The starting design is an 84-residue helical minibinder set against the chemotaxis protein CheW from Fervidibacillus. Every structure and outcome described here is computed rather than measured.

Target sequence: MEKYAEQSDRLIDDKIIEFVLGEESFGIPVSNVREIIRPSNITPVPRSHPFIEGITEIRGEVLPVIHLAKALSVKHHPSEEERFIIGEFGDQRVSFHVDAVRQIVASENREQPDDLYGGKEAYVNEVMKTENTMILLLDYEKLLEEIRN

Starting binder sequence: MSKFIYKALKRLFSEEIADKLIELIEEKGDKDSKEFKELEELLKLIDKSGGDPDTYQRINVAIKLYRYFSDDEELKNEFKEVLQ

This is the structural model for those sequences.
Amino acid sequence: MEKYAEQSDRLIDDKIIEFVLGEESFGIPVSNVREIIRPSNITPVPRSHPFIEGITEIRGEVLPVIHLAKALSVKHHPSEEERFIIGEFGDQRVSFHVDAVRQIVASENREQPDDLYGGKEAYVNEVMKTENTMILLLDYEKLLEEIRN
Amino acid sequence: MSKFIYKALKRLFSEEIADKLIELIEEKGDKDSKEFKELEELLKLIDKSGGDPDTYQRINVAIKLYRYFSDDEELKNEFKEVLQ
């Protein structure tokens, strides 16, 4: 039996969903996304964390909504294209409020952030360059840990 | 009503919010439900901890309160207004 299939099959399941906050493109691995929906009503939770918009109900499940633009210090552009990306990290499900979702791209041309993109390099793990844009890949575990306080 | 419930809710949110939540809980009853028992267990642990609640504790209690009120649309809406 040959092993060509294993070499071809080496973990390209890291396809990336491109999404937008303001004028910036970001990525989230498809393996961490359960679904993408239109925004639903958000109930605030007093005294929680600046990065938490509140909680929302999606088909009987209640999840926190992350104010991702605020967490990343980028501008939020309200529009009809806004979406909630339902992410799953370990046993935690959260909703990321984003300005738009673009497309799924192959995970390639990943580079370390070369230098100082300002003070938030703690959340940007890698940069992925595509034909037309630069996609910032985030450390979602670090972001979610920050919300703990 | 168990005193630890009020004490935990007050620490999590505020005296005003806790007072309103207690009124809604008393109105609903249903204290044998799975939803109430899960809420009660979490509030008991928070009361025992003694420190300032963290973000996850506040969020998790809000989620369990939402679920407890979910089968009564009027109470669910009143709960959501209390948190506004």

The binder's fourth helix supplies most of the interface. Its Thr55 and Tyr56 meet the target's C-terminal helix, while Thr55, Arg58, Ile59 and Ala62 lie along a target loop between Val45 and His49. Farther on, binder Ile63 and Tyr66 cover Ile55 and Val62 on the target's strands, beside its acidic Glu57. From the first two binder helices, Phe13 and Ile17 rest on target Pro46. On the fifth, Lys76 pairs with target Glu57, and Lys80 and Leu83 lean on target Thr43.

Provided tyrosine in place of Phe13 and methionine in place of Leu83 are present, the binder's hold on the target is predicted to tighten. Tyrosine keeps an aromatic ring against target Pro46, though a backbone hydrogen bond to Arg47 drops out. The flexible methionine covers target Thr43 and Pro46 as leucine did, and binder Ile59 shifts from target Val45 and Ser48 to Ile52. A subtly better fit may be responsible. Both edits carry forward into the reference, the best design so far and the basis of each new variant.

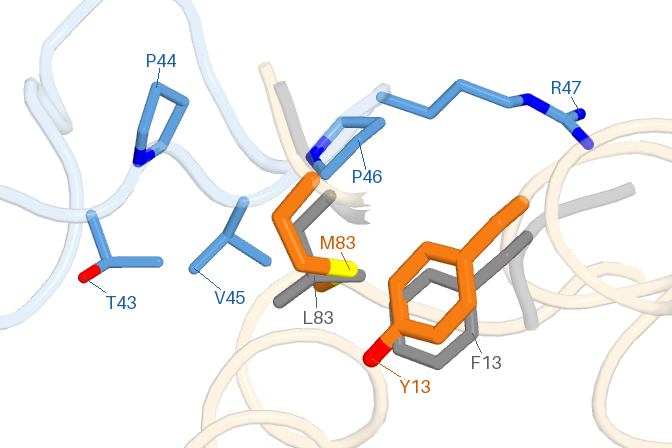
Methionine in place of Leu83 and tyrosine in place of Phe13 near target Thr43 and Pro46, with old side chains gray, new ones orange and target residues blue. These views use one predicted model apiece and draw its polar contacts as dashes; the text counts only contacts that most of the models share.

Within the binder, glutamate in place of Thr55 with tyrosine in place of Lys80 greatly decreases predicted affinity. Threonine hydrogen-bonds to the target backbone at Ser48 and Ile147, whereas glutamate bonds at His49 and lets go of Ile147. Tyrosine adds contact with target Pro44, but binder Lys76 loses its salt bridge. Either edit could be at fault.

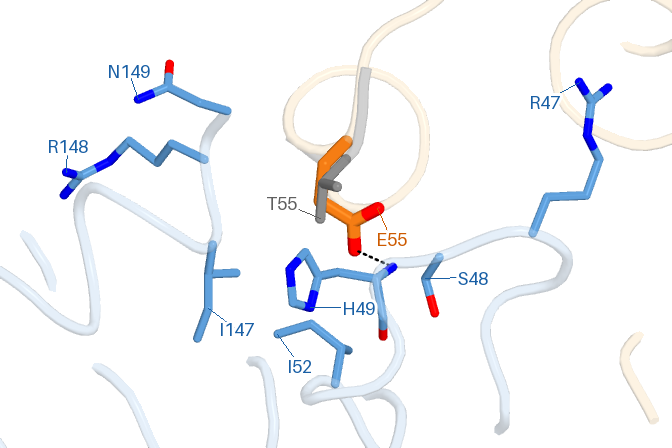
Glutamate in place of Thr55, near target Ser48, His49 and Ile147.

A variant with asparagine in place of Thr55, valine in place of Ile59 and arginine in place of Ser70 is flagged as probably much tighter than the reference in the models. Asparagine also leaves target Ile147, but its neutral side chain reaches Asn149 and bonds to the His49 backbone. The smaller valine still meets target Ile52. Where serine has no steady partner, arginine extends from the fourth helix to the target's Gly60 backbone and takes over the Glu57 salt bridge from binder Lys76. The edits share the credit, and all join the reference.

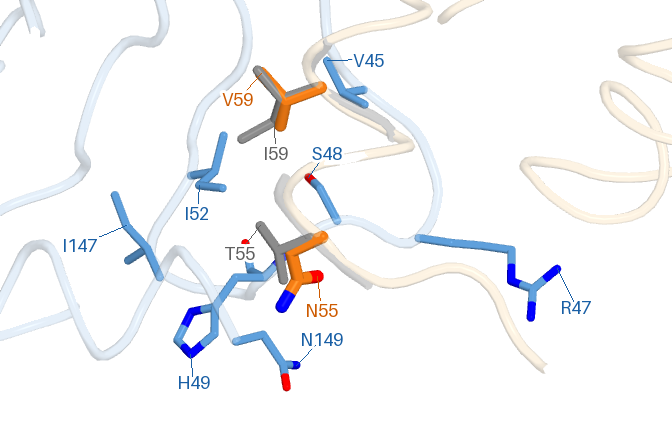
Asparagine in place of Thr55 and valine in place of Ile59, near target His49, Ile52 and Asn149.

With glutamate in place of Lys76 and leucine in place of Lys80, the hold is expected to loosen sharply. In the reference, Lys76 has no steady contact, while Lys80 bonds to target Asn41 and touches Thr43. The variant cannot be placed reliably on the target, so repulsion between the new glutamate and target Glu57 is only a guess.

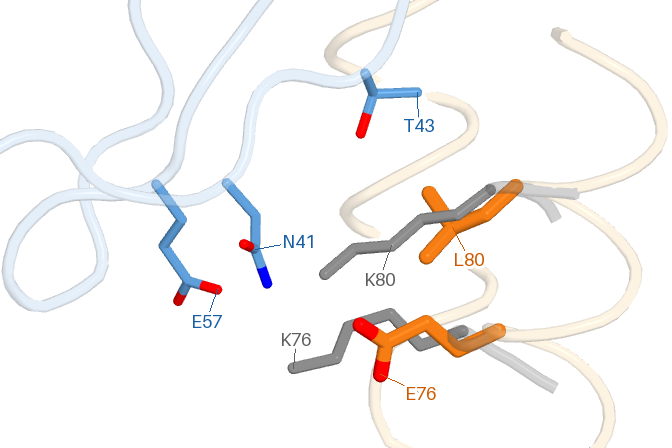
Leucine in place of Lys80 and glutamate in place of Lys76, with target Asn41, Thr43 and Glu57.

Putting phenylalanine in place of Leu12, tyrosine in place of Asn55 and aspartate in place of Val59 greatly lowers computed affinity. Position 12, on the first helix, only grazes the target either way. Tyrosine gains target Arg47 but gives up the bond to the His49 backbone. Aspartate trades nonpolar contact with target Ile52 for a hydrogen bond to Ser48, which may poorly repay the cost of stripping water from a charge.

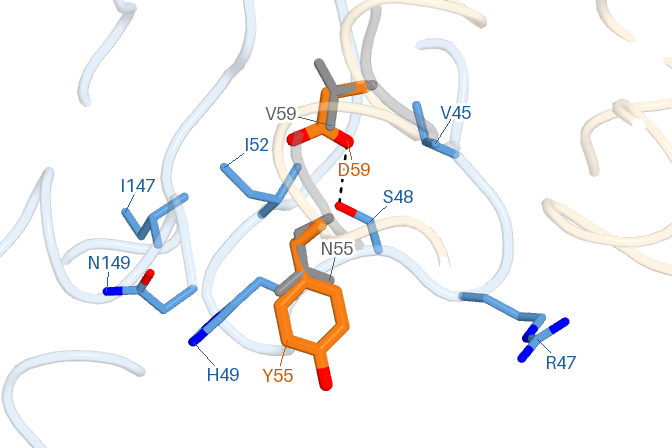
Tyrosine in place of Asn55 and aspartate in place of Val59, near target Ser48, His49 and Ile52.

Glutamine in place of Asn55 with valine in place of Ile63 is modelled as probably looser than the reference. The longer amide still touches target His49 but loses the backbone bond there, along with Ser48 and Asn149, suggesting that reach matters as well as polarity. Valine keeps isoleucine's partners, target Ile55 and Val62.

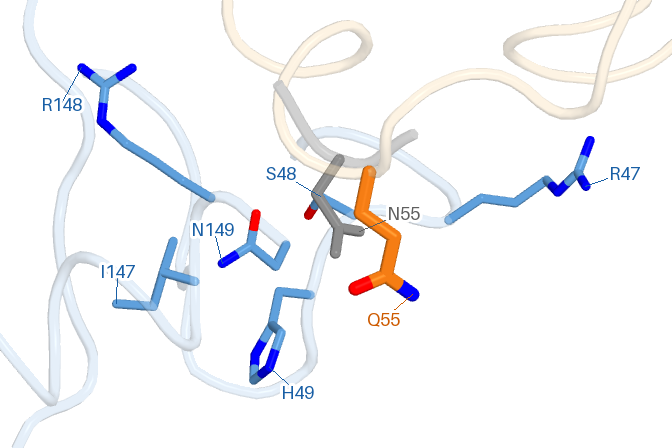
Glutamine in place of Asn55, near target Ser48, His49 and Asn149.

Provided glutamate stands in place of both Tyr13 and Gln84, the predicted hold loosens greatly. The new residues still meet target Pro46 and Pro44, respectively, and position 13 regains its backbone bond to target Arg47. A carboxylate is, however, a poor partner for a nonpolar proline ring, which may explain the loss. Binder Asn55 also parts from target Asn149.

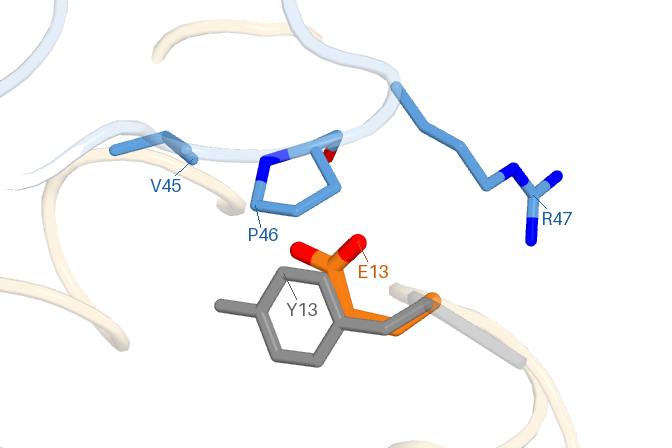
Glutamate in place of Tyr13, near target Pro46 and Arg47.

Within the binder, alanine in place of Arg58 with leucine in place of Lys80 decreases modelled affinity. Arg58 lies against target Arg47 despite their like charges, and alanine removes the packing along with the repulsion. Leucine stays on target Thr43 but cannot hydrogen-bond to Asn41, and binder Asn55 loses its bond to target His49. These losses apparently outweigh any electrostatic relief.

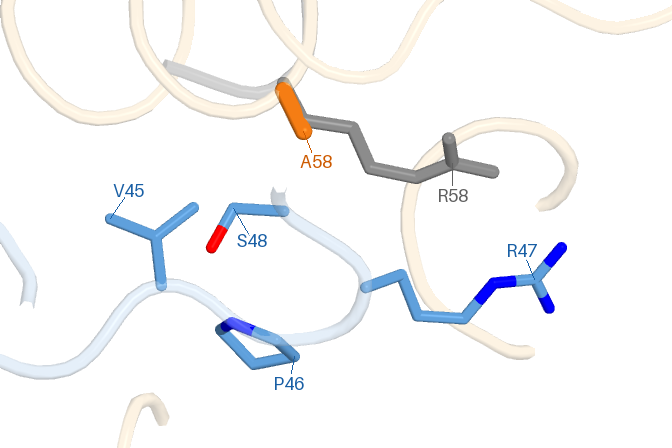
Alanine in place of Arg58, near target Val45, Pro46 and Arg47.

The prediction flags asparagine in place of Tyr66 with glutamate in place of Arg70 as probably far looser than the reference. Asparagine retains tyrosine's partners, including the hydrogen bond to target Glu57, but offers less nonpolar surface. Glutamate replaces a salt bridge with a like charge beside that same Glu57, a plausible penalty even though binder Lys76 resumes its pairing there.

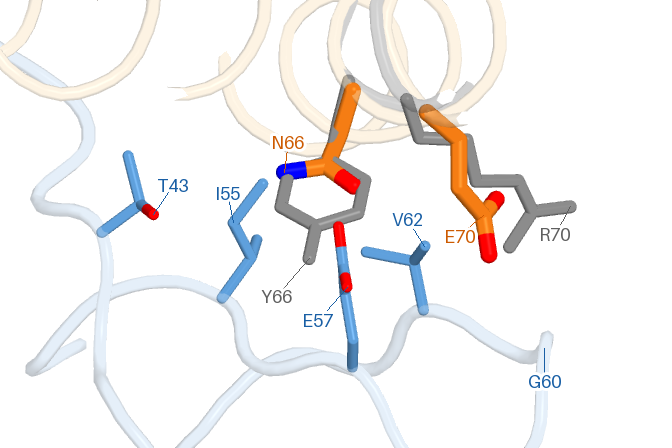
Asparagine in place of Tyr66 and glutamate in place of Arg70, near target Ile55, Glu57 and Val62.

With phenylalanine in place of Leu12, valine in place of Ala62 and lysine in place of Arg70, the hold is predicted to loosen greatly. Lysine preserves arginine's interactions, valine reaches target Ile55 as well as Val45, and phenylalanine stays peripheral. The losses lie elsewhere, as binder Asn55 leaves target Asn149 and binder Lys80 leaves target Asn41 and Thr43. Added bulk may shift the helices, but the edited residues' contacts do not explain the result.

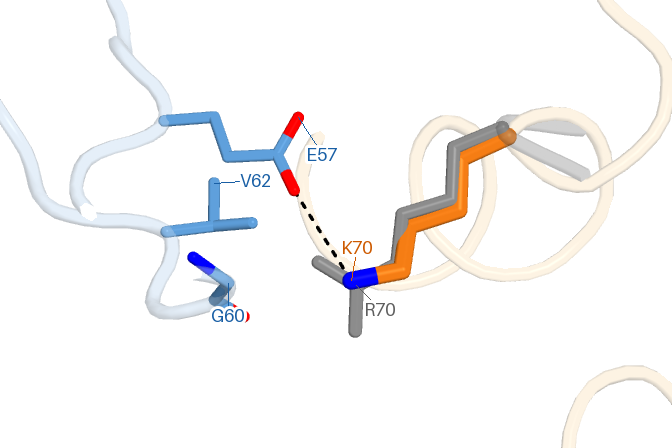
Lysine in place of Arg70, near target Glu57 and Gly60.

Isoleucine in place of Leu12 with leucine in place of Phe79 sharply decreases expected affinity. Neither position does more than brush the target, and position 79, on the fifth helix, loses even its faint touch on target Thr43. Its neighbor Lys80 comes away from target Asn41 and Thr43. One inference is that these side chains support the binder's own fold.

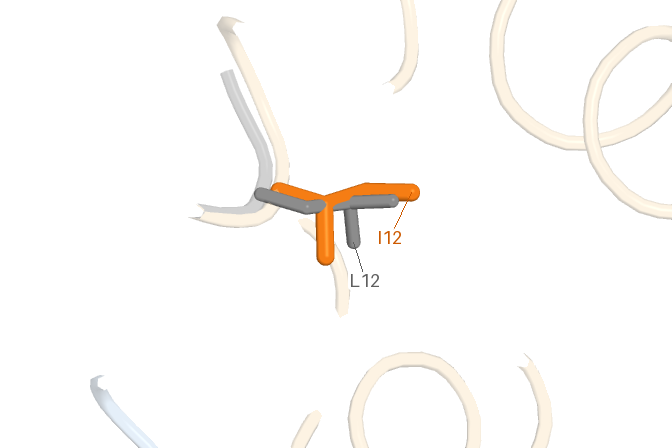
Isoleucine in place of Leu12, with no target residue close enough to be drawn.

Tryptophan in place of Leu12 with isoleucine in place of Val59 is computed as probably far looser than the reference. Isoleucine meets target Ile52 just as valine does, tryptophan only skims target Arg47, and binder Lys80 slips off target Thr43. The contacts explain little, although another poor result involving Leu12 suggests that its shape matters.

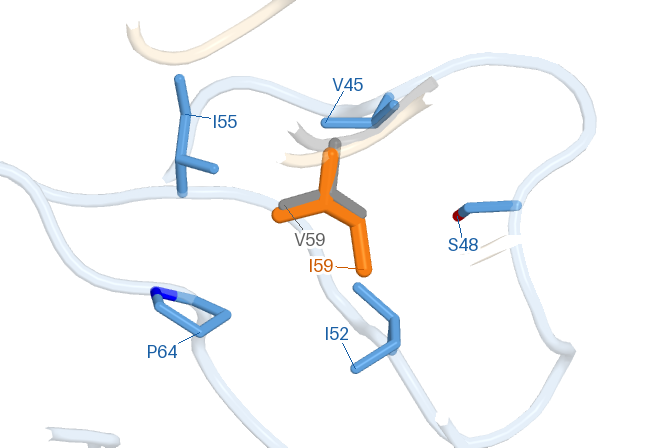
Isoleucine in place of Val59, near target Val45, Ile52 and Pro64.

Provided glutamine in place of Arg58 and glutamate in place of Gln84 are present, the modelled hold loosens greatly. Glutamine stays against target Arg47 without the like charge, and glutamate stays on target Pro44, but binder Asn55 loses its bond to the target's His49 backbone. The cost could come from losing arginine or from adding an acid at the binder's already negative terminus.

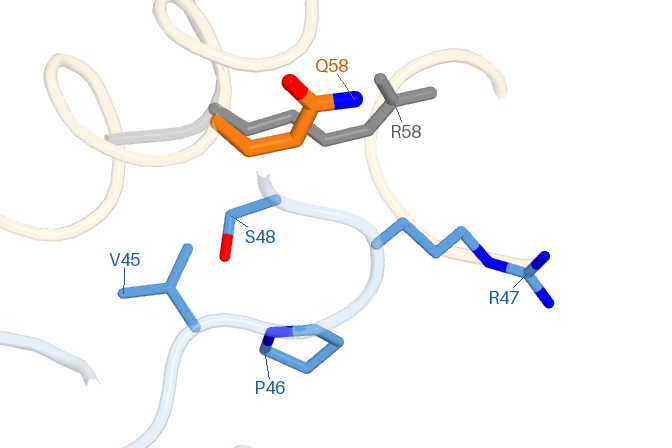
Glutamine in place of Arg58, near target Pro46, Arg47 and Ser48.

Within the binder, threonine in place of Asp54 with glutamate in place of Tyr56 increases predicted affinity. Tyrosine only grazes target Arg148 in the reference, whereas glutamate settles against it with a hydrogen bond between their backbones. Position 54, in the loop before the fourth helix, moves from no steady contact to a light touch on target Arg148 and Asn149. Opposite charges may help, though no salt bridge appears. Both edits enter the reference, despite binder Lys80 leaving target Thr43.

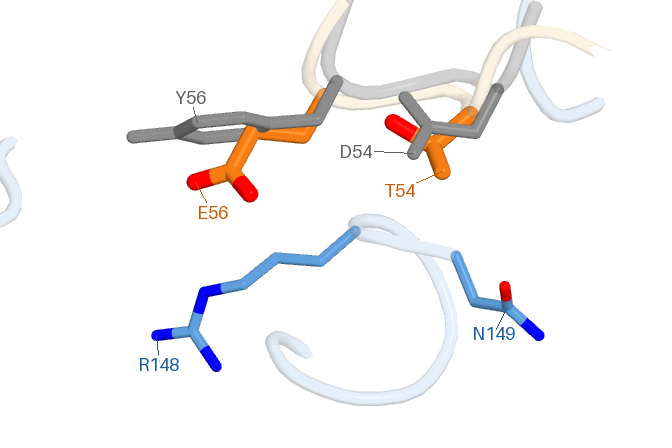
Glutamate in place of Tyr56 and threonine in place of Asp54, near target Arg148 and Asn149.

Asparagine in place of Arg70, with tryptophan in place of both Met83 and Gln84, is flagged in the models as probably looser than the reference. Trp83 keeps target Pro46 and trades Thr43 for a bond to the Pro44 backbone, while Trp84 stays on that proline. The short asparagine scarcely reaches target Glu57, losing the salt bridge, and binder Arg67 takes over the bond to target Gly60. Lost reach or added bulk could be responsible.

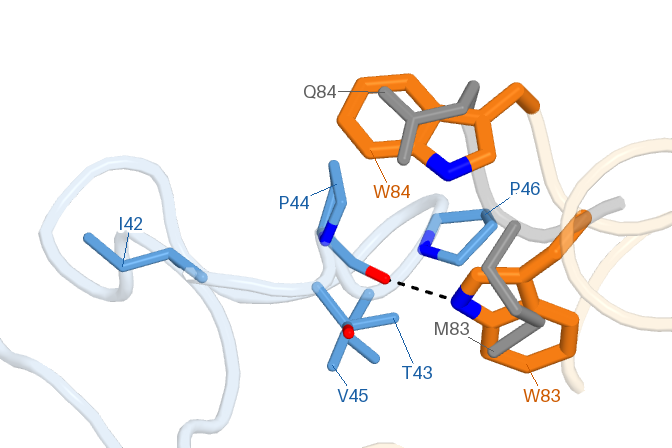
Tryptophan in place of both Met83 and Gln84, near target Thr43, Pro44 and Pro46.

With asparagine in place of Arg58, leucine in place of Ile63 and glutamine in place of Arg67, the hold is expected to loosen sharply. Asparagine exchanges packing against target Arg47 for bonds to the Pro46 and Arg47 backbone. Leucine adds target Leu63 to its partners, and position 67, also on the fourth helix, stays marginal. Binder Asn55 leaves target Ser48. The new contacts seem not to make up for the lost packing.

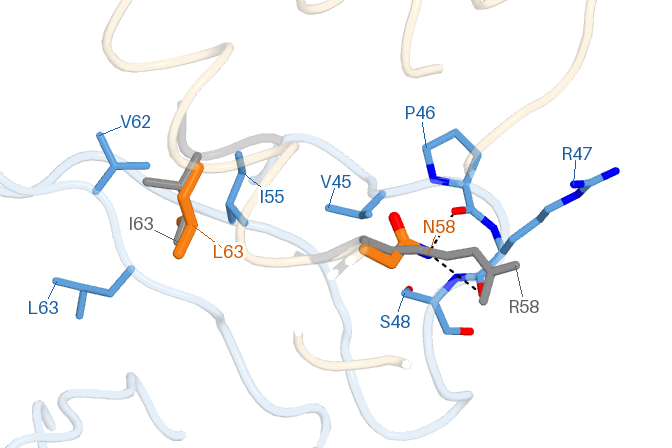
Leucine in place of Ile63 and asparagine in place of Arg58, near target Arg47, Ile55 and Val62.

Putting lysine in place of Tyr13 and methionine in place of Phe79 greatly reduces computed affinity. Lysine keeps the backbone bond to target Arg47 that tyrosine makes in the current reference, but no longer covers Pro46. Methionine loses phenylalanine's faint contact with target Thr43. Uncovering the proline is a likely cost, perhaps compounded by altered packing inside the binder.

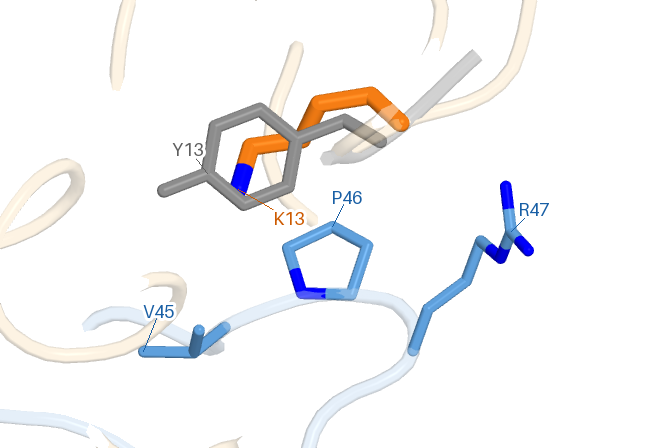
Lysine in place of Tyr13, near target Pro46 and Arg47.

Isoleucine in place of Arg70 with arginine in place of Gln84 is probably indistinguishable from the reference in predicted affinity. Isoleucine rests against target Glu57 and Gly60 without arginine's polar bonds, while binder Lys76 restores a salt bridge to Glu57, which may compensate. Arg84 keeps only a light touch on target Pro44. Neither edit is carried forward.

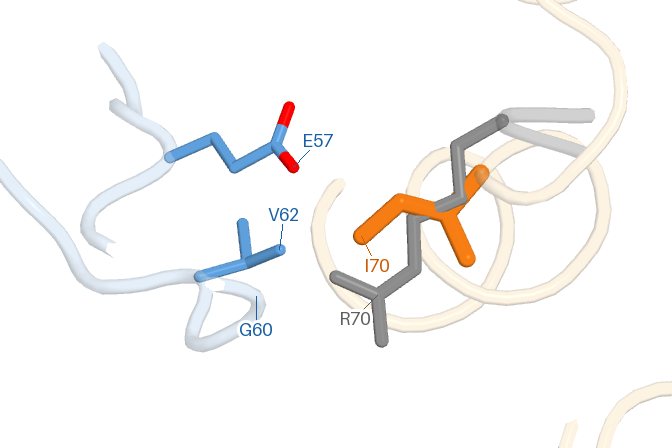
Isoleucine in place of Arg70, near target Glu57 and Gly60.

The best design overall therefore carries Tyr13, Thr54, Asn55, Glu56, Val59, Arg70 and Met83. It is predicted to bind far better than the starting design, and its interface is modelled with confidence.

Final binder sequence: MSKFIYKALKRLYSEEIADKLIELIEEKGDKDSKEFKELEELLKLIDKSGGDPTNEQRVNVAIKLYRYFRDDEELKNEFKEVMQ

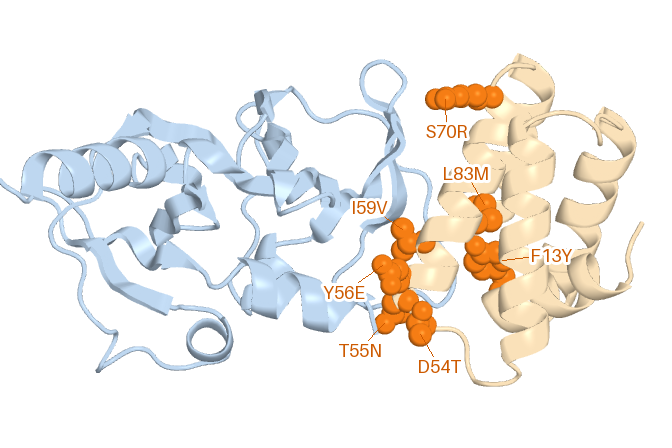
The whole final complex, with the target pale blue, the binder pale orange and side chains that differ from the start as orange spheres.

The predictions favor a binder whose fourth helix has a nonpolar middle and polar anchors at its ends. In the middle, binder Val59 covers target Ile52 and Pro64, the small Ala62 meets target Val45, and binder Ile63 and Tyr66 cover target Ile55 and Val62. At one end, a short neutral amide at binder position 55 links target His49 and Asn149, while glutamate at 56, accompanied by threonine at 54, engages target Arg148. At the other, target Glu57 is paired with binder Arg70, although Lys76 appears able to stand in when position 70 is isoleucine.

Along the target's Pro44 to Arg47 stretch, the predictions favor an aromatic ring at binder position 13, methionine at 83 and arginine at 58 despite its like-charged neighbor, with lysine at 80 reaching target Asn41. Because every edit comes in combination, the cautions are inferences. The predictions disfavor acids at binder positions 55, 59, 70, 76 and 84, either charge at 13, longer side chains at 55, and replacement of Leu12 or Phe79, which hardly meet the target but may hold the binding surface in shape.